Engineer: The target is a TIGR02757 family protein from Bacteroidota, possibly one domain of it: MTNTDLKELLDALHDKYNSPDFIADDPISVPHRYTDRADREIAGFFSATIAWGNRKAIVRSGHRMMHFMDDAPADFVRNASQRELALLSSYVHRTFNGGDLRDFVLALRRMEERHGGIGNFFETRYEAAQSMPAVLADFRREFFAGEHAPRCEKHVSSVERGAACKRLCMYLRWMVRRDDRGVDFGLWRRIPMSALYLPLDVHVGETARALGLLGRRQNDWRAVEELTDALRAFDAEDPARYDFSLFGAGMDGYLRE

The starting design is an 87-residue minibinder: MTVEEIRREARRLYRKYLRKALRRYAAARARGSERLKRHAVNDFKIEFIFAVFRLAQREGRLDLFGEEVRKGRKKFLKRLRRVLAQD

Computed backbone of the complex, before any changes:
């Protein structure tokens, strides 16, 4: 397949799947319930954090989590009492439990207090470092800087340990990417879309390999770099828009006979 | 398959997905939906290109993939211009 043919395919897939028609069945539906910036940032972070497994279960679990936070996630993060935090104890989505949820709420509260919120943290640290991998590493250190149960660390992938960080990359796509399609939020204007890396999971990886965009067999950070670099050849300013293309093609099974 | 058999199958795939796309486009026109008209055009591109890719891959003839896609795309654009002129 020539680069011209592949670009035309990727662009057609992007135009199909970068559409509000797919929001309801995607984890991005959780932050889409809110209009306030802080609510979107926090709902988006939690939705991305639990985004593994069955997609319908992820969406149900994400909306249920927002209900545990009184459908006011920013206010809950900032202001929930110890008694209200204790009510989180019955939340479960796969291995992410109520104790993890409580520790995450408190970590986000510390981010509010120390850094003016998760969005301001990412924007200011990106401006300083000019490196998204460095910012992801910095975020993980700051997020877990306070008191927490060690088990909750597994829910935020480590780029320093070579993880693909799919859920963090997906969250960054939602917060940074901006267009007129009504899907991504474009809240974090101080980060360029060219700085984004592709969310890489098993399904995106299979599609990318079949299309010749990825040679590495392991789905790790080096694979994320390889895939993202390949897609920069098609759009250096907005390579992450092709997440819609690869995810959508995998979802609808175009490579299967 | 021989080269000629592959090319004949690629032409059959073109006709198959063109027919689907024109039906979707007609339904979109009946609803007055510019969005669904775009979907019908994009569906042709996606479905035809993948179908030709799978054919070429299965037959060990990926060298034929680009030519067959370009031929089908050229025919589709000519047909699309006629359909758009009726809008």

Where do they meet?

Analyst: The binder's second and third helices lie against the target's N-terminal region and its C-terminal loop. The target offers a hydrophobic patch, including M1, L9, A12, L13, Y254 and L255, bordered by charged residues such as D5, E8, D15, K16 and E257. All structures and outcomes here are computed predictions, with no experimental measurement behind them.

Engineer: Call the best design so far the parent. What do I46T and R54N, both in helix 2, do?

Analyst: The design scores far below the parent. Binder I46 nestles among target A12, L13, K16 and Y254, while binder R54 hydrogen-bonds to the backbone of target Y254 and touches E257. The variant cannot be placed reliably. Shorter polar side chains plausibly weaken both contact areas, but their effects cannot be separated.

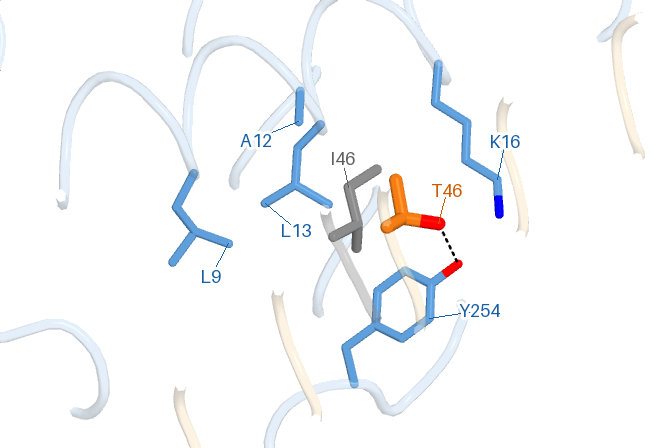
I46T is shown with the old side chain gray, the new one orange, and target L9, A12, L13, K16 and Y254 blue. These views use one predicted model apiece and draw its polar contacts as dashes; the text counts only contacts that most of the models share.

Engineer: How about F53K with R54Y, on the same helix?

Analyst: Predicted affinity falls sharply. Binder F53 rests against target M1 and L255, and the variant has no dependable binding geometry. Lysine may suit those greasy neighbours poorly, and tyrosine may not reproduce the arginine's hydrogen bond.

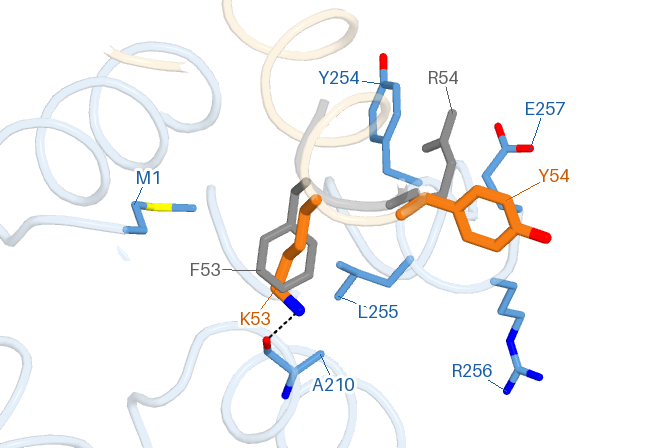
R54Y and F53K appear with target M1, A210 and Y254 through E257.

Engineer: And N42K with I46Y?

Analyst: That ranks much lower. Binder N42, in helix 2, only grazes target A12, D15 and K16. A bulky tyrosine could crowd the isoleucine's space, though the modelled arrangement is too uncertain to say.

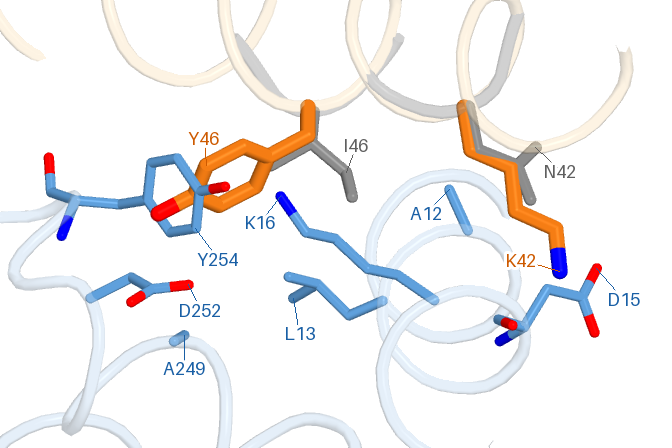
I46Y and N42K are overlaid on the parent's pose, near target A12, L13, D15, K16 and Y254.

Engineer: What happens with I46M and F53Y?

Analyst: It scores far below the parent. Both edits alter residues that cover the hydrophobic patch. Flexible methionine may fit less snugly than branched isoleucine, but without a trustworthy structure neither edit can take the blame.

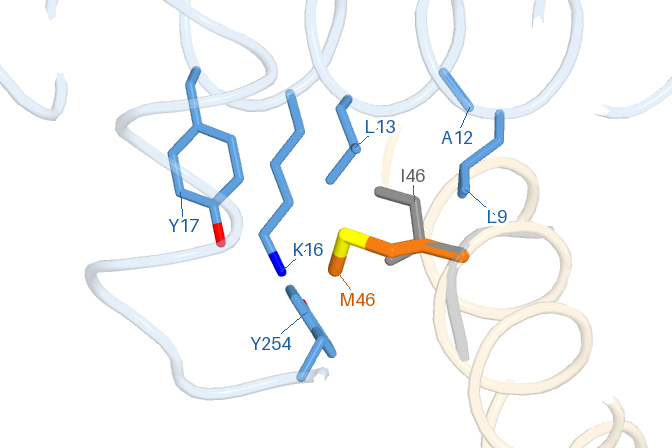
I46M is overlaid on the parent's pose, among target L9, A12, L13, K16 and Y254.

Engineer: What about R58E alone, in helix 2?

Analyst: The ranking is essentially unchanged, and the parent stays. Binder R58 forms a salt bridge with target E257, whereas glutamate makes no lasting contact. That bridge apparently contributes little.

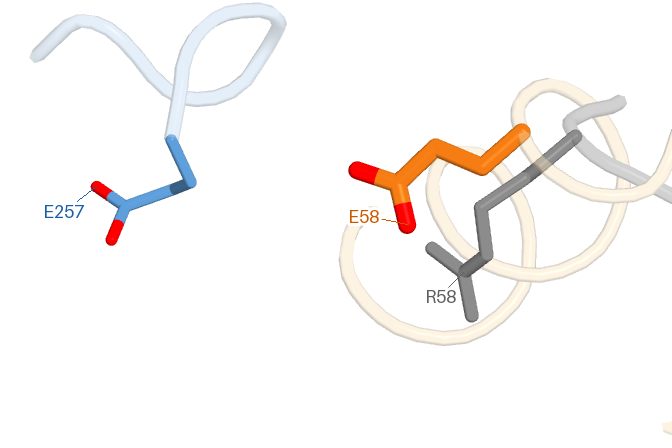
R58E is shown beside target E257.

Engineer: How does I46P fare with G66S in helix 3?

Analyst: It ranks lower. Binder G66 just brushes target D5, and the new contacts are unresolved. Proline lacks the backbone hydrogen that stabilizes a helix, so it may distort helix 2 as well as giving up the isoleucine's packing.

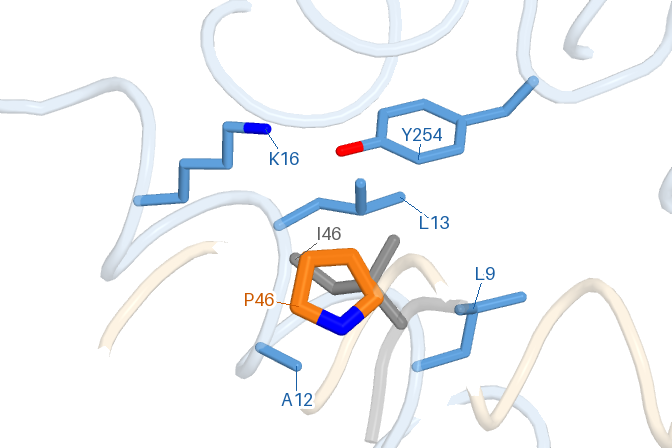
I46P appears with target L9, A12, L13, K16 and Y254.

Engineer: And I46V with neighbouring E47D?

Analyst: Predicted affinity falls. Valine keeps the isoleucine's partners, aspartate hydrogen-bonds to target Y254 where glutamate hardly reaches it, and binder F53 picks up target L211. These contacts don't explain the drop, though valine may fill the space less completely.

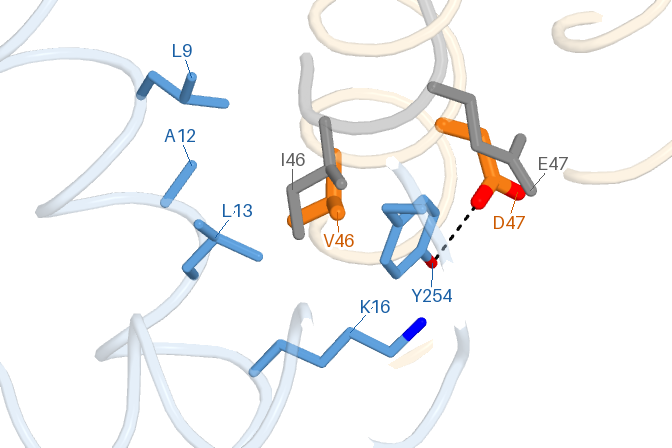
I46V and E47D are shown with target L9, A12, L13, K16 and Y254.

Engineer: What about F53Y with L77R in helix 3?

Analyst: This scores far above the parent and replaces it. Binder L77 has no consistent contact, but arginine forms salt bridges with target D5 and E8. Binder Y53 keeps target L255 and trades M1 for A210. Elsewhere, binder R38 and N42 engage target D15 and binder I46 reaches target L9, while binder R35 and R70 lose their bridges to target D21 and D5. Complementing the acidic edge is a plausible benefit, but neither edit is isolated.

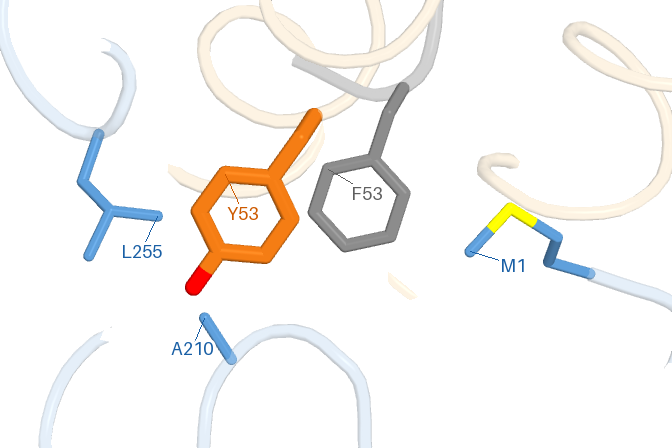
F53Y appears with target M1, A210 and L255.

Engineer: From that parent, what do N42R and R70S do?

Analyst: Predicted affinity rises, and both carry forward. Binder N42 touches target A12 and hydrogen-bonds to D15; the longer arginine lies along A12, D15 and K16 and forms a salt bridge with D15. In helix 3, binder S70 hydrogen-bonds to target D5, which the arginine only skims. These gains seem to outweigh losses that include the bridges from binder R38 to target D15 and binder R77 to target D5.

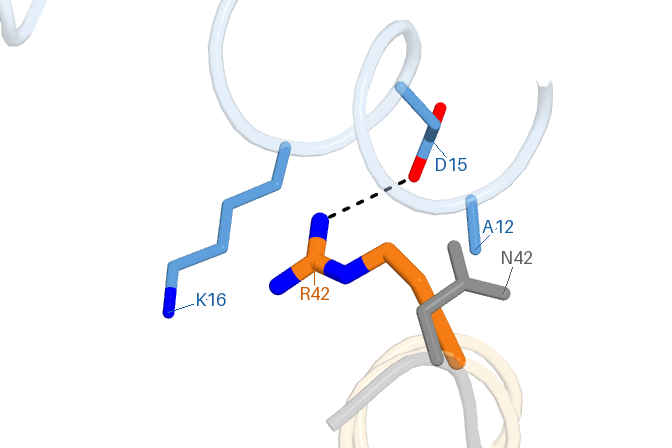
N42R is shown against target A12, D15 and K16.

Engineer: And D43W, in helix 2?

Analyst: It ranks far lower. Binder D43 makes only glancing contact with target K16, and tryptophan finds no stable partner. Although binder E47 gains target Y254, binder R42 loses its salt bridge to target D15 and binder K45 leaves target A12. The large ring may unsettle its neighbours.

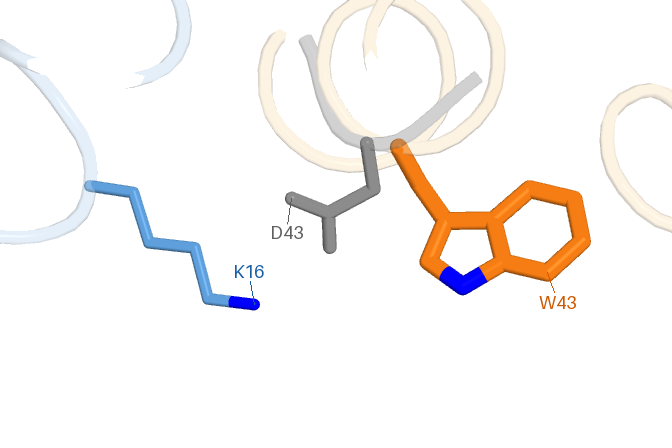
D43W appears beside target K16.

Engineer: How about F50L in helix 2 with V69H in helix 3?

Analyst: Predicted affinity falls steeply. Binder F50 spans target L9, L13, L211, A249, Y254 and L255; leucine retains only L9, Y254 and L255. Binder V69 leans on target M1, whereas histidine scarcely meets D5 and E8. Both edits probably cost hydrophobic packing.

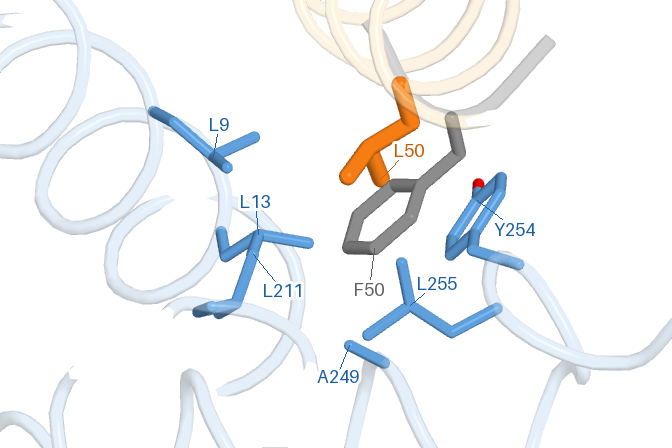
F50L is shown among target L9, L13, L211, A249, Y254 and L255.

Engineer: What comes of R54A with F65I?

Analyst: The design scores far below the parent. Binder R54 runs along target L255, R256 and E257 while bonding to the Y254 backbone; alanine touches only E257. In helix 3, isoleucine still meets target M1, as phenylalanine does, but binder V69 and S70 lose their contacts. Releasing the target's loop is a likely contributor.

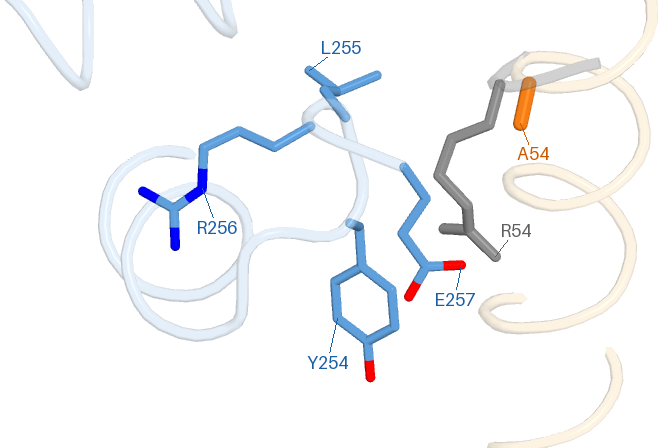
R54A appears with target Y254, L255, R256 and E257.

Engineer: And I49N with F50I?

Analyst: That ranks much lower. Binder I49, in helix 2, covers target M1 and L9. No reliable pose emerges, but adding a polar group and removing an aromatic ring would be expected to weaken the hydrophobic centre.

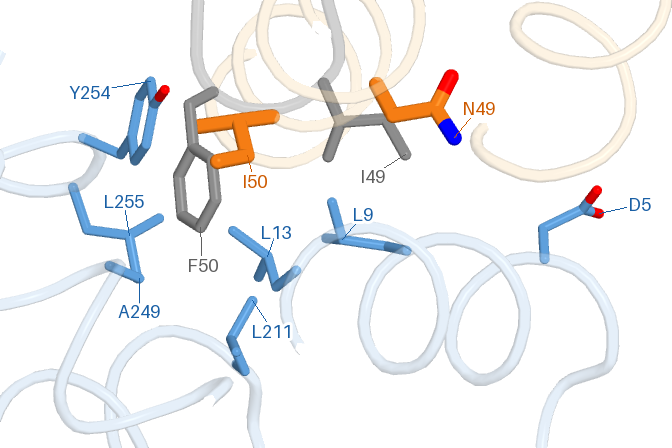
F50I and I49N are shown with target D5, L9, L13, L211, A249, Y254 and L255.

Engineer: What does R73L do in helix 3?

Analyst: It scores above the parent and is kept. Binder R73 forms salt bridges with target D5 and E8, while leucine simply rests against D5. However, binder K45 now pairs with target E8, and binder R77 regains target D5. The arginine may be competing with other positive side chains for the same acids.

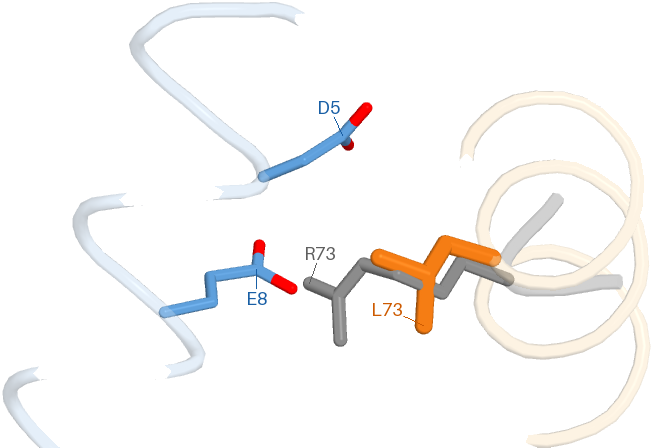
R73L appears beside target D5 and E8.

Engineer: How does F50N with G66S fare?

Analyst: Predicted affinity falls a long way. Asparagine exchanges the ring's broad packing for a hydrogen bond to the backbone of target G250, and binder R54 loses most of its hold on the loop. Binder G66 shares a backbone hydrogen bond with target M1, and serine also bonds to M1, so F50N seems the likelier cause.

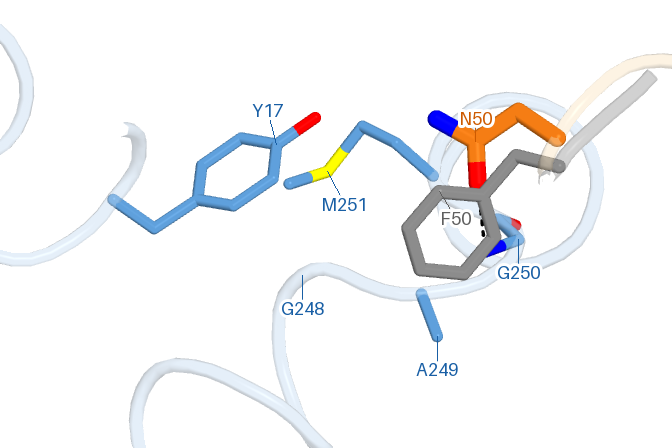
F50N is shown with the parent overlaid on the new pose, near target Y17 and G248 through M251.

Engineer: And G66P with V69L?

Analyst: It ranks far below the parent. Both new side chains touch target M1, but proline cannot donate a backbone hydrogen bond as glycine can. Binder K45 also loses target E8, and binder S70 its bond to target D5, suggesting a wider shift that either edit could cause.

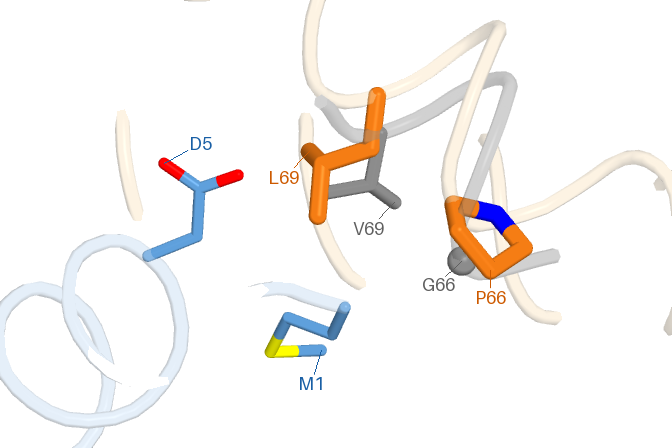
V69L and G66P appear with target M1 and D5.

Engineer: Which design is best overall?

Analyst: The one carrying N42R, F53Y, R70S, R73L and L77R, which ranks far above the start and has a confidently predicted interface: MTVEEIRREARRLYRKYLRKALRRYAAARARGSERLKRHAVRDFKIEFIFAVYRLAQREGRLDLFGEEVSKGLKKFRKRLRRVLAQD

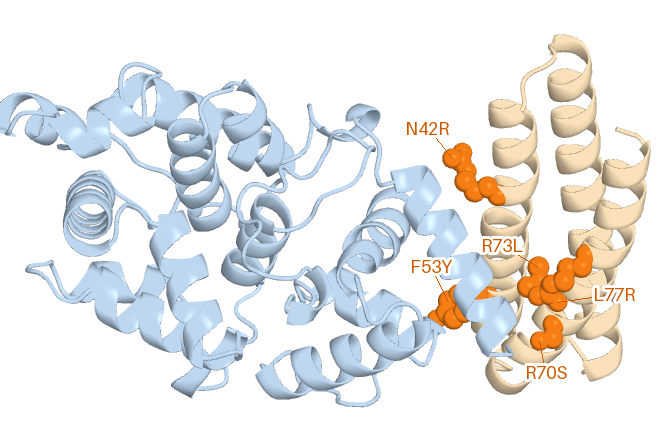
The final complex shows the target in pale blue and the binder in pale orange, with side chains that differ from the start as orange spheres.

Engineer: So what does this target want from a binder?

Analyst: The predictions favor a hydrophobic centre on binder helix 2: branched I46 and I49, with aromatic F50 and Y53. Binder R54 holds the target's C-terminal loop, while binder F65, G66 and V69 surround target M1. At the edge, they favor well-spaced partners for the acids: binder R42 for target D15, binder K45 and R77 for target E8, and binder S70 and R77 for target D5, with uncharged leucine at binder position 73. The charge at binder position 58 matters little.

They disfavor tryptophan at binder position 43. They also disfavor replacing binder I46 or R54, shrinking F50, putting asparagine at 49 or lysine at 53, and placing proline in the interface helices, though each of those lessons rests on paired edits.